Substitutions in a minibinder against excinuclease ABC subunit C

The binder covered a patch of helices and loops toward the C-terminal end of the target chain, where hydrophobic and aromatic side chains lay among lysines and arginines. The target was excinuclease ABC subunit C from the Bacteroidota/Chlorobiota group, possibly a single domain of it, and the binder was an 88-residue miniprotein. All structures and effects on binding described here were computed, so they are presumably sensible estimates, but none was measured.

Target sequence: MAHSVYILQSEENGRYCVGRSQNPERRVEHHNSTSTGFTARCRPWRLVFQQEFSTKDEAIQAEKLLKGWKSRKMTRYVVEGTIDLEERIGDT

Starting binder sequence: DEEEDPEADALFKAFIARLVRVTPVSLLVLTELDGIMHDIERERRAAGLPFTPADLVRIVDRLEATNPPSLNLTDSHYETMRRIAAEQ

Predicted starting complex, target first:
């Protein structure tokens, strides 16, 4: 059961890919070696962020919010540390 | 996707960075701000106008005008956001 959220960035075009995994680094290797479609066109991918959450529900919520952002600005702020996902995921 | 304006990006980042340091806003609030930023940036581009610090204040004004009840924002929250936006 995966409690980590990760963000990959394409070295080809700078686009982000968000997901959940127990092992984000293994997931990056998979994306770079055996992917198809959009993921293959953006290779190579680099793991630029990962954060483990205390519960599965928090990780699911964080992934959903990240995937719902319209621009890559907010995603970049997470990668850069301007926004701490775990600190913000609670009711505040 | 490749329409980024570095000056607009820097202004919005400074606003968000300061906001999260001084007030406990939720990810839902940040999500709404992201959407409004996207909309204003597109409007300025369509009009051939640069994104300026005044546009940060317009972001706050739009959020306040809709005042989504799920965010539980008070007049004090909006006043704080507006002050931070104006300082950039």
């Amino acid at each position: 059961m995966a409690h980590s959220v990760y963000i990959l960035q394409s070295e080809e075009n700078g686009r982000y890919c968000v997901g959940r995994s127990q092992n984000p680094e293994r997931r990056v290797e998979h994306h770079n070696s055996t992917s198809t479609g959009f993921t293959a066109r953006c290779r190579p991918w680099r793991l630029v962020f990962q954060q483990e959450f205390s519960t599965k529900d928090e990780a699911i919520q964080a992934e959903k919010l990240l995937k719902g952002w319209k621009s890559r600005k907010m995603t970049r702020y997470v990668v850069e540390g301007t926004i701490d996902l775990e600190e913000r995921i609670g009711d505040t | 996707d490749e329409e980024e304006d570095p000056e607009a990006d820097a202004l919005f980042k400074a606003f968000i960075a300061r906001l999260v340091r001084v007030t406990p806003v939720s990810l839902l609030v940040l999500t709404e701000l992201d959407g409004i930023m996207h909309d204003i940036e597109r409007e300025r581009r369509a009009a051939g106008l640069p994104f300026t610090p005044a546009d940060l204040v317009r972001i706050v004004d739009r959020l306040e005008a809709t005042n989504p009840p799920s965010l539980n924002l008070t007049d004090s929250h909006y006043e704080t956001m507006r002050r931070i936006a104006a300082e950039q």

The binder's first helix lay against target Lys73, Tyr77 and Ile83, while its second helix reached from target Leu65 and Arg88 to Lys70 and Lys73. Each candidate carried one substitution in the parent, meaning the best design up to that point.

The first candidate changed binder aspartate 34 to glutamine. From the second helix, Asp34 had hydrogen bonded to target Ser71 and the backbone of Lys70, and had rested against Met74. The substitution was predicted to impair binding. The binder could no longer be placed reliably, so there were no new contacts to read. A short, charged carboxylate probably suited this target loop better than a longer, neutral amide.

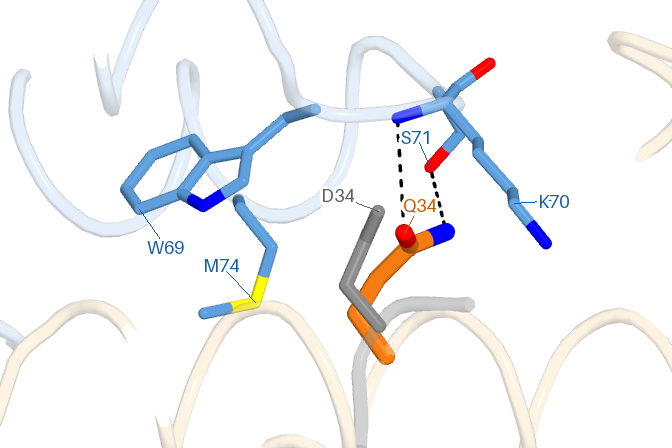
Aspartate 34 to glutamine, with the old side chain in gray, the new one in orange, and target Trp69, Lys70, Ser71 and Met74 in blue. Each close-up shows one of several predicted models, with close polar atoms joined by dashes; the discussion ignores those that don't recur across predictions.

At the binder's N-terminus, changing aspartate 1 to glutamate lengthened a residue that had formed a salt bridge with target Arg15. Predicted binding stayed about the same, and the parent was retained. Glu1 found no lasting partner, which suggested that this terminal salt bridge had contributed little.

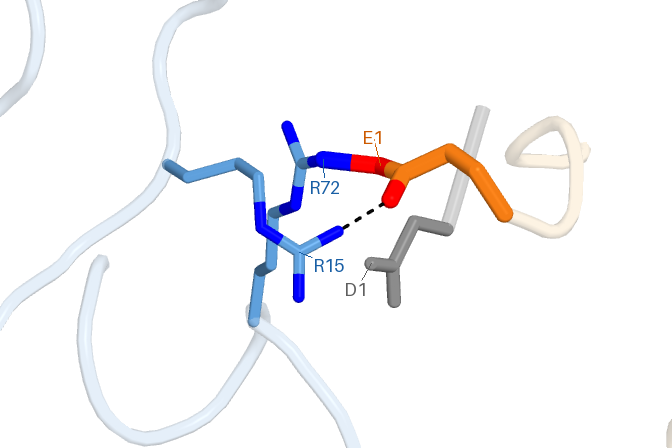
Aspartate 1 to glutamate, with target Arg15 and Arg72.

Next came methionine 37 to phenylalanine, in the second helix, where the methionine had leaned on target Lys73. This was predicted to impair binding, and no dependable arrangement of the complex emerged. A flexible methionine can mold itself along the carbon chain of a lysine, and a rigid ring may have been unable to do so.

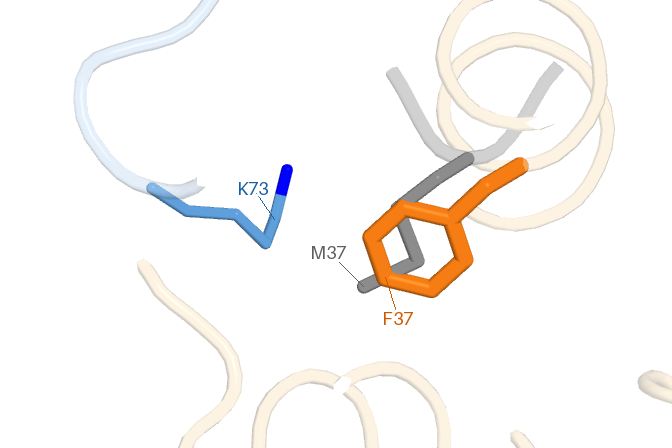
Methionine 37 to phenylalanine, with target Lys73.

Another candidate changed leucine 27 to lysine at the start of the second helix. The leucine had nestled among target Leu65, Leu85, Arg88 and Ile89. Binding was predicted to be severely impaired. The position of the binder became uncertain, but the likely cause was the cost of placing a positive charge among hydrophobic side chains and beside an arginine.

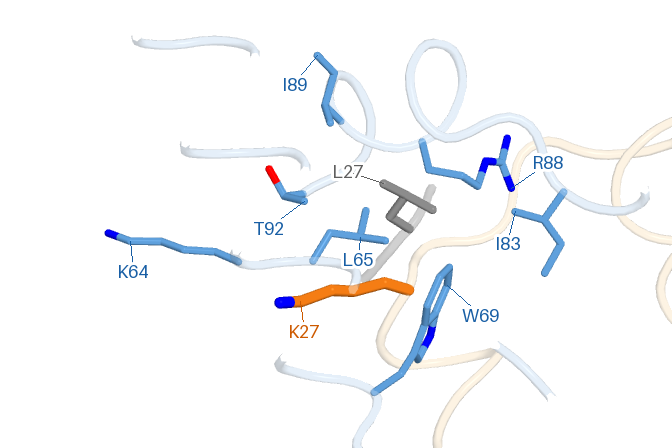
Leucine 27 to lysine, with target residues including Leu65, Trp69, Ile83, Arg88 and Ile89.

One position along, leucine 28 to isoleucine altered a residue that had only grazed target Leu65. The substitution was predicted to improve binding, and this candidate became the parent. Ile28 itself merely brushed target Gln61 and Leu65, but binder Thr23 and Leu27 both gained backbone hydrogen bonds to target Arg88. The benefit may therefore have been indirect, with the new side chain settling the start of the helix and the loop before it.

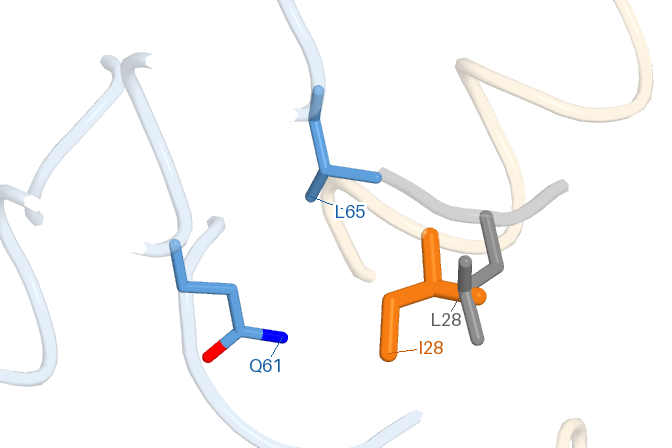
Leucine 28 to isoleucine, with target Gln61 and Leu65.

Serine 70 to histidine fell in a later binder loop, where the serine had made no consistent contact with the target. The prediction was for impaired binding. Histidine made no consistent contact either, so the interface did not explain the result.

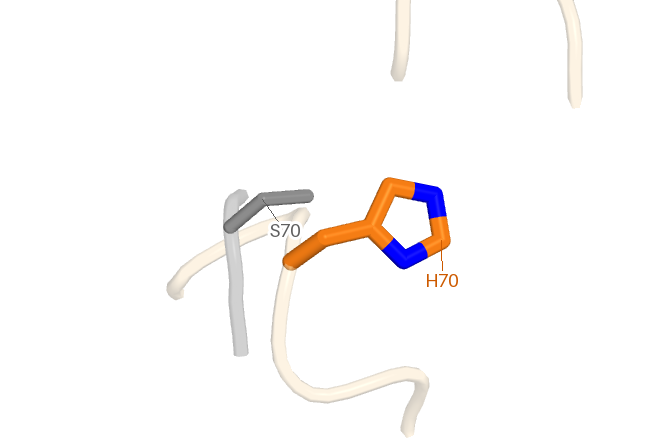
Serine 70 to histidine, with no target residue near enough to be drawn.

In the loop leading into the second helix, serine 26 to threonine added a methyl group to a residue that had skimmed target Arg88, Gly90, Asp91 and Thr92. This was predicted to improve binding, and it joined Ile28 in the parent. Thr26 now sat against target Thr92. The extra carbon plausibly firmed up a loose contact with the target's tail while preserving the hydroxyl.

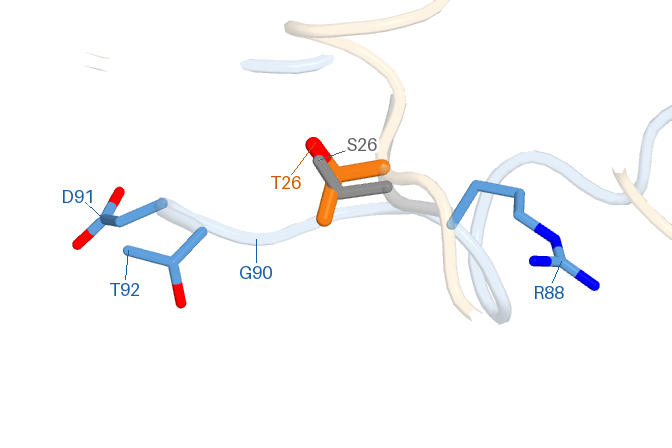
Serine 26 to threonine, with target Arg88, Gly90, Asp91 and Thr92.

The following candidate changed asparagine 72 to glutamine, at a binder loop position in faint contact with target Thr92. It made no appreciable difference to predicted binding and was set aside. Gln72 held no stable contact, and binder Val20 stopped packing against target Arg88. Neither loss appeared to matter much.

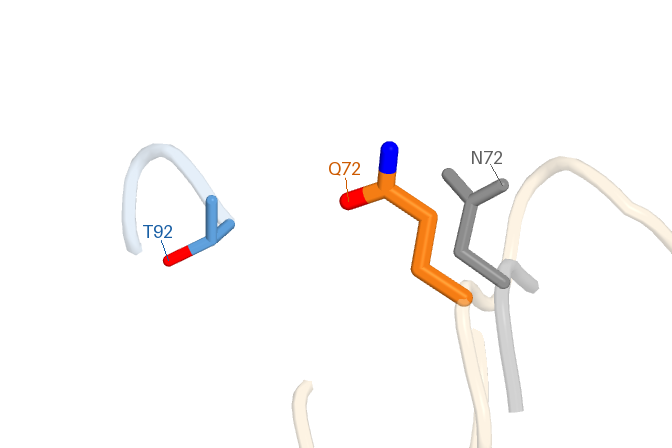
Asparagine 72 to glutamine, with target Thr92.

Glutamate 41 to aspartate shortened a second-helix residue that had formed a salt bridge with target Lys73. Binding was predicted to be essentially unchanged, so the parent stood. Asp41 kept the bridge, and binder Glu2 and Asp9 also paired with that lysine. Meanwhile binder Glu4 lost its bridge to target Arg76, and Asp9 lost its hydrogen bonds to target Tyr77. Either acid seemed adequate here, perhaps because a flexible lysine can reach both.

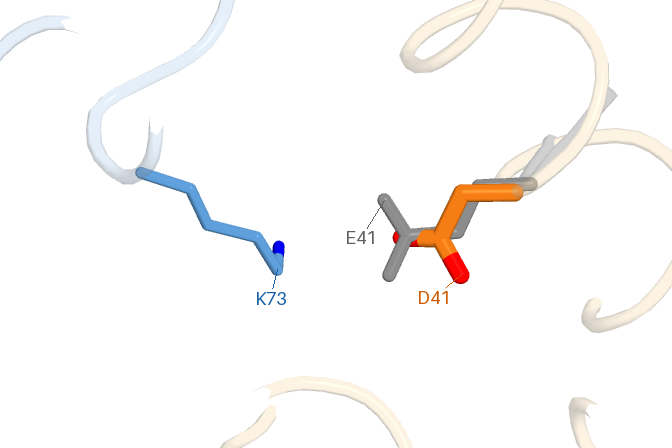
Glutamate 41 to aspartate, with target Lys73.

Leucine 71 to alanine trimmed a binder loop residue that had no persistent contact with the target. The candidate was predicted to improve binding, and Ala71 was carried forward with Thr26 and Ile28. The alanine did not engage the target either, but packing changed elsewhere. Binder Thr26 gained target Gly90, Ile28 gained Thr92 and Leu30 gained Arg88, while binder Val20 and Leu27 lost their packing against target Arg88 and Ile89, respectively. The smaller side chain may have let the binder settle differently against the target's tail, although the contacts did not establish a cause.

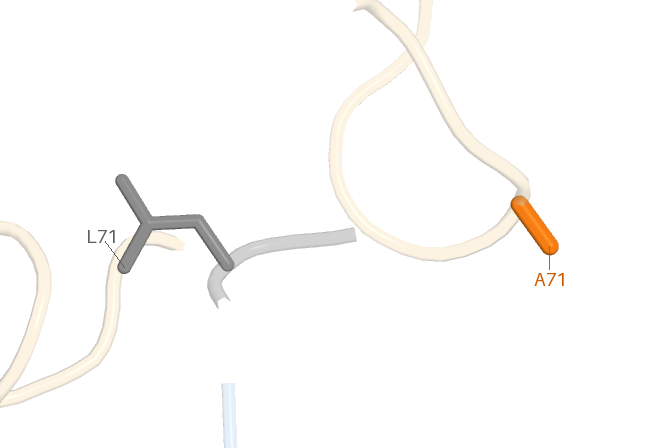
Leucine 71 to alanine, with the old binder superimposed on the new pose and no target residue near enough to be drawn.

In the first helix, alanine 17 to leucine enlarged a residue that had just reached target Thr82. The predicted effect on binding was neutral, and the alanine stayed. Leu17 did pack against Thr82, and binder Ile28 gained target Leu65, but binder Asp9 lost its salt bridge to target Arg76. The gains and the loss may have cancelled, or this added packing may have been worth little.

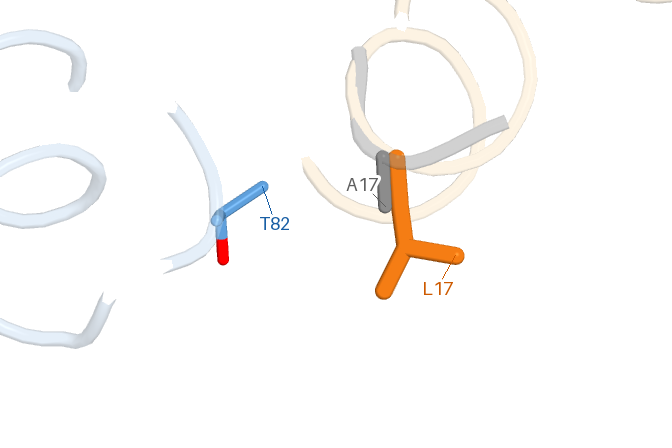
Alanine 17 to leucine, with target Thr82.

A turn further along that helix came valine 20 to tryptophan. In the parent, the valine's only steady link to the target was a backbone hydrogen bond with Arg88. The substitution was predicted to impair binding greatly. Trp20 kept that bond, lay against target Ile83 and Arg88, and hydrogen bonded to the backbone of Asp84. However, the binder shifted, and its Asp9, Lys13 and Ile16 lost contacts with target Lys73, Tyr77 and Met74, respectively. The bulky ring probably won its local contacts by displacing the rest of the helix.

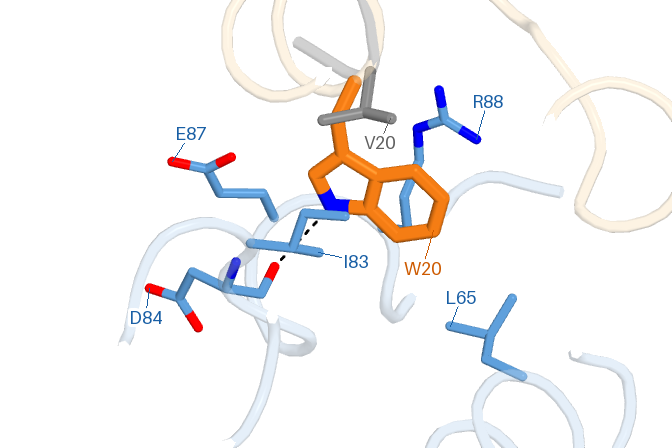
Valine 20 to tryptophan, with the old binder superimposed on the new pose and target Leu65, Ile83, Asp84, Glu87 and Arg88.

Isoleucine 28 to threonine revisited a second-helix residue that by then rested on target Asp91 and Thr92. Impaired binding was predicted. Thr28 only grazed target Leu65, and binder Thr26 lost its hold on target Gly90 and Thr92, although binder Leu27 gained target Trp69 and Ile89. Threonine shares isoleucine's branching near the backbone, and leucine shares its hydrophobicity, so the position seemed to benefit from having both properties together.

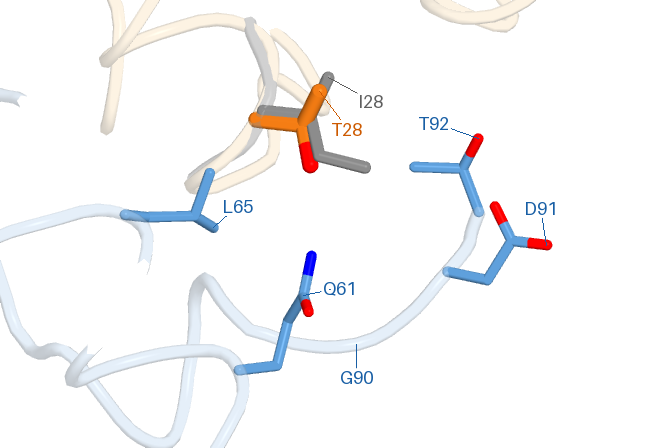
Isoleucine 28 to threonine, with target Gln61, Leu65, Gly90, Asp91 and Thr92.

The same exchange in the first helix, isoleucine 16 to threonine, affected a residue lying against target Met74, Tyr77 and Ile83. Predicted binding held roughly level, and the parent was kept. Thr16 lost Met74 but still met Tyr77 and Ile83. Its similar branched shape apparently preserved enough of the packing.

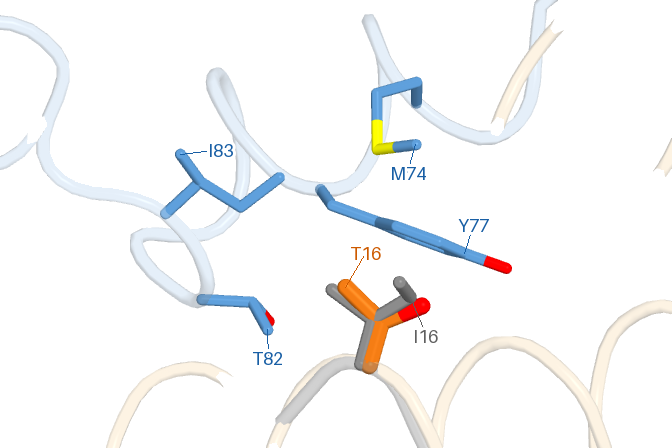
Isoleucine 16 to threonine, with target Met74, Tyr77, Thr82 and Ile83.

Leucine 30 to aspartate replaced a second-helix residue that had pressed against target Met74, Ile83 and Arg88. This candidate was predicted to impair binding sharply. Asp30 formed a salt bridge with Arg88 and touched target Trp69 and Met74, but the binder moved. Its Phe12 lost target Met74, and its Lys13 came close to the like charge of target Arg76. One salt bridge probably could not repay the cost of putting a carboxylate on a largely hydrophobic surface.

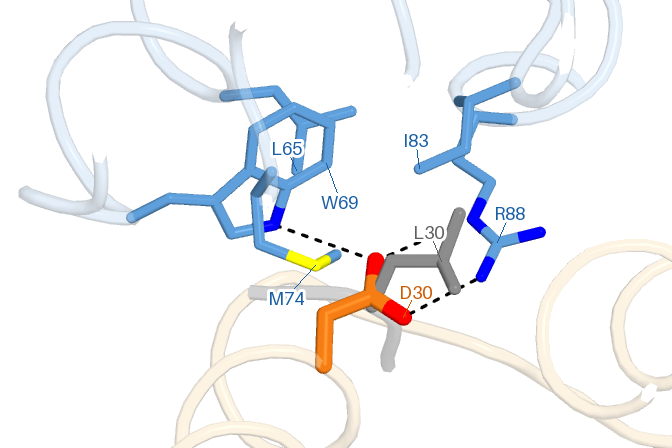
Leucine 30 to aspartate, with target Leu65, Trp69, Met74, Ile83 and Arg88.

Valine 20 to alanine shrank the first-helix residue that made a backbone hydrogen bond with target Arg88. Binding was predicted to be strongly impaired. The hydrogen bond survived, and binder Ile28 exchanged target Thr92 for Leu65, changes too modest to explain so large an effect. Since tryptophan had also fared badly, valine's intermediate size may have helped to support the binder's own structure or its spacing from the target.

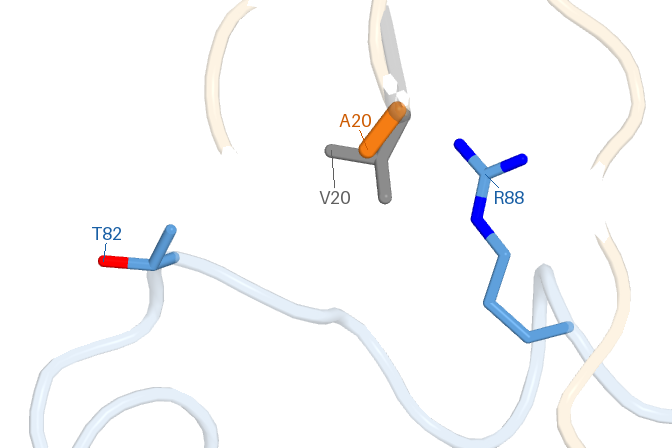
Valine 20 to alanine, with target Thr82 and Arg88.

The best design overall combined serine 26 to threonine, leucine 28 to isoleucine and leucine 71 to alanine. Together these were predicted to improve binding greatly over the starting design, and the interface was modelled with confidence.

Final binder sequence: DEEEDPEADALFKAFIARLVRVTPVTLIVLTELDGIMHDIERERRAAGLPFTPADLVRIVDRLEATNPPSANLTDSHYETMRRIAAEQ

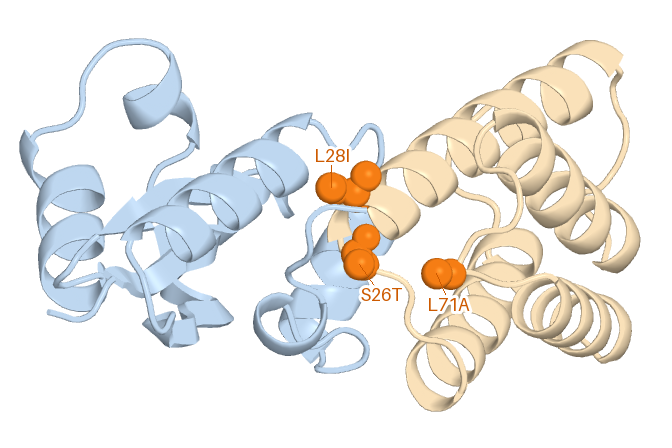
The whole final complex, with the target in pale blue, the binder in pale orange and the side chains that differ from the start as orange spheres.

Taken together, the predictions favored a binder with a hydrophobic center. Its Leu27 lay against target Ala62, Leu65, Leu85 and Arg88, and its Leu30 against target Met74, Ile83 and Arg88. Binder Phe12 and Ile16 covered target Met74 and Tyr77, with position 16 tolerating threonine and position 12 left untested. Around that center, the predictions favored a short acid at binder position 34 for target Lys70 and Ser71, a flexible methionine at 37, and either acid at 41 for target Lys73. Toward the target's tail, they favored backbone hydrogen bonds to target Arg88, along with branched binder side chains of modest size: valine at 20, threonine at 26 and isoleucine at 28. Small residues did better at binder loop positions 70 and 71, for reasons the contacts left open. The changes most to be avoided, on these predictions, were a charge at position 27 or 30 and a much larger or smaller side chain at 20, even when the new residue made attractive contacts of its own.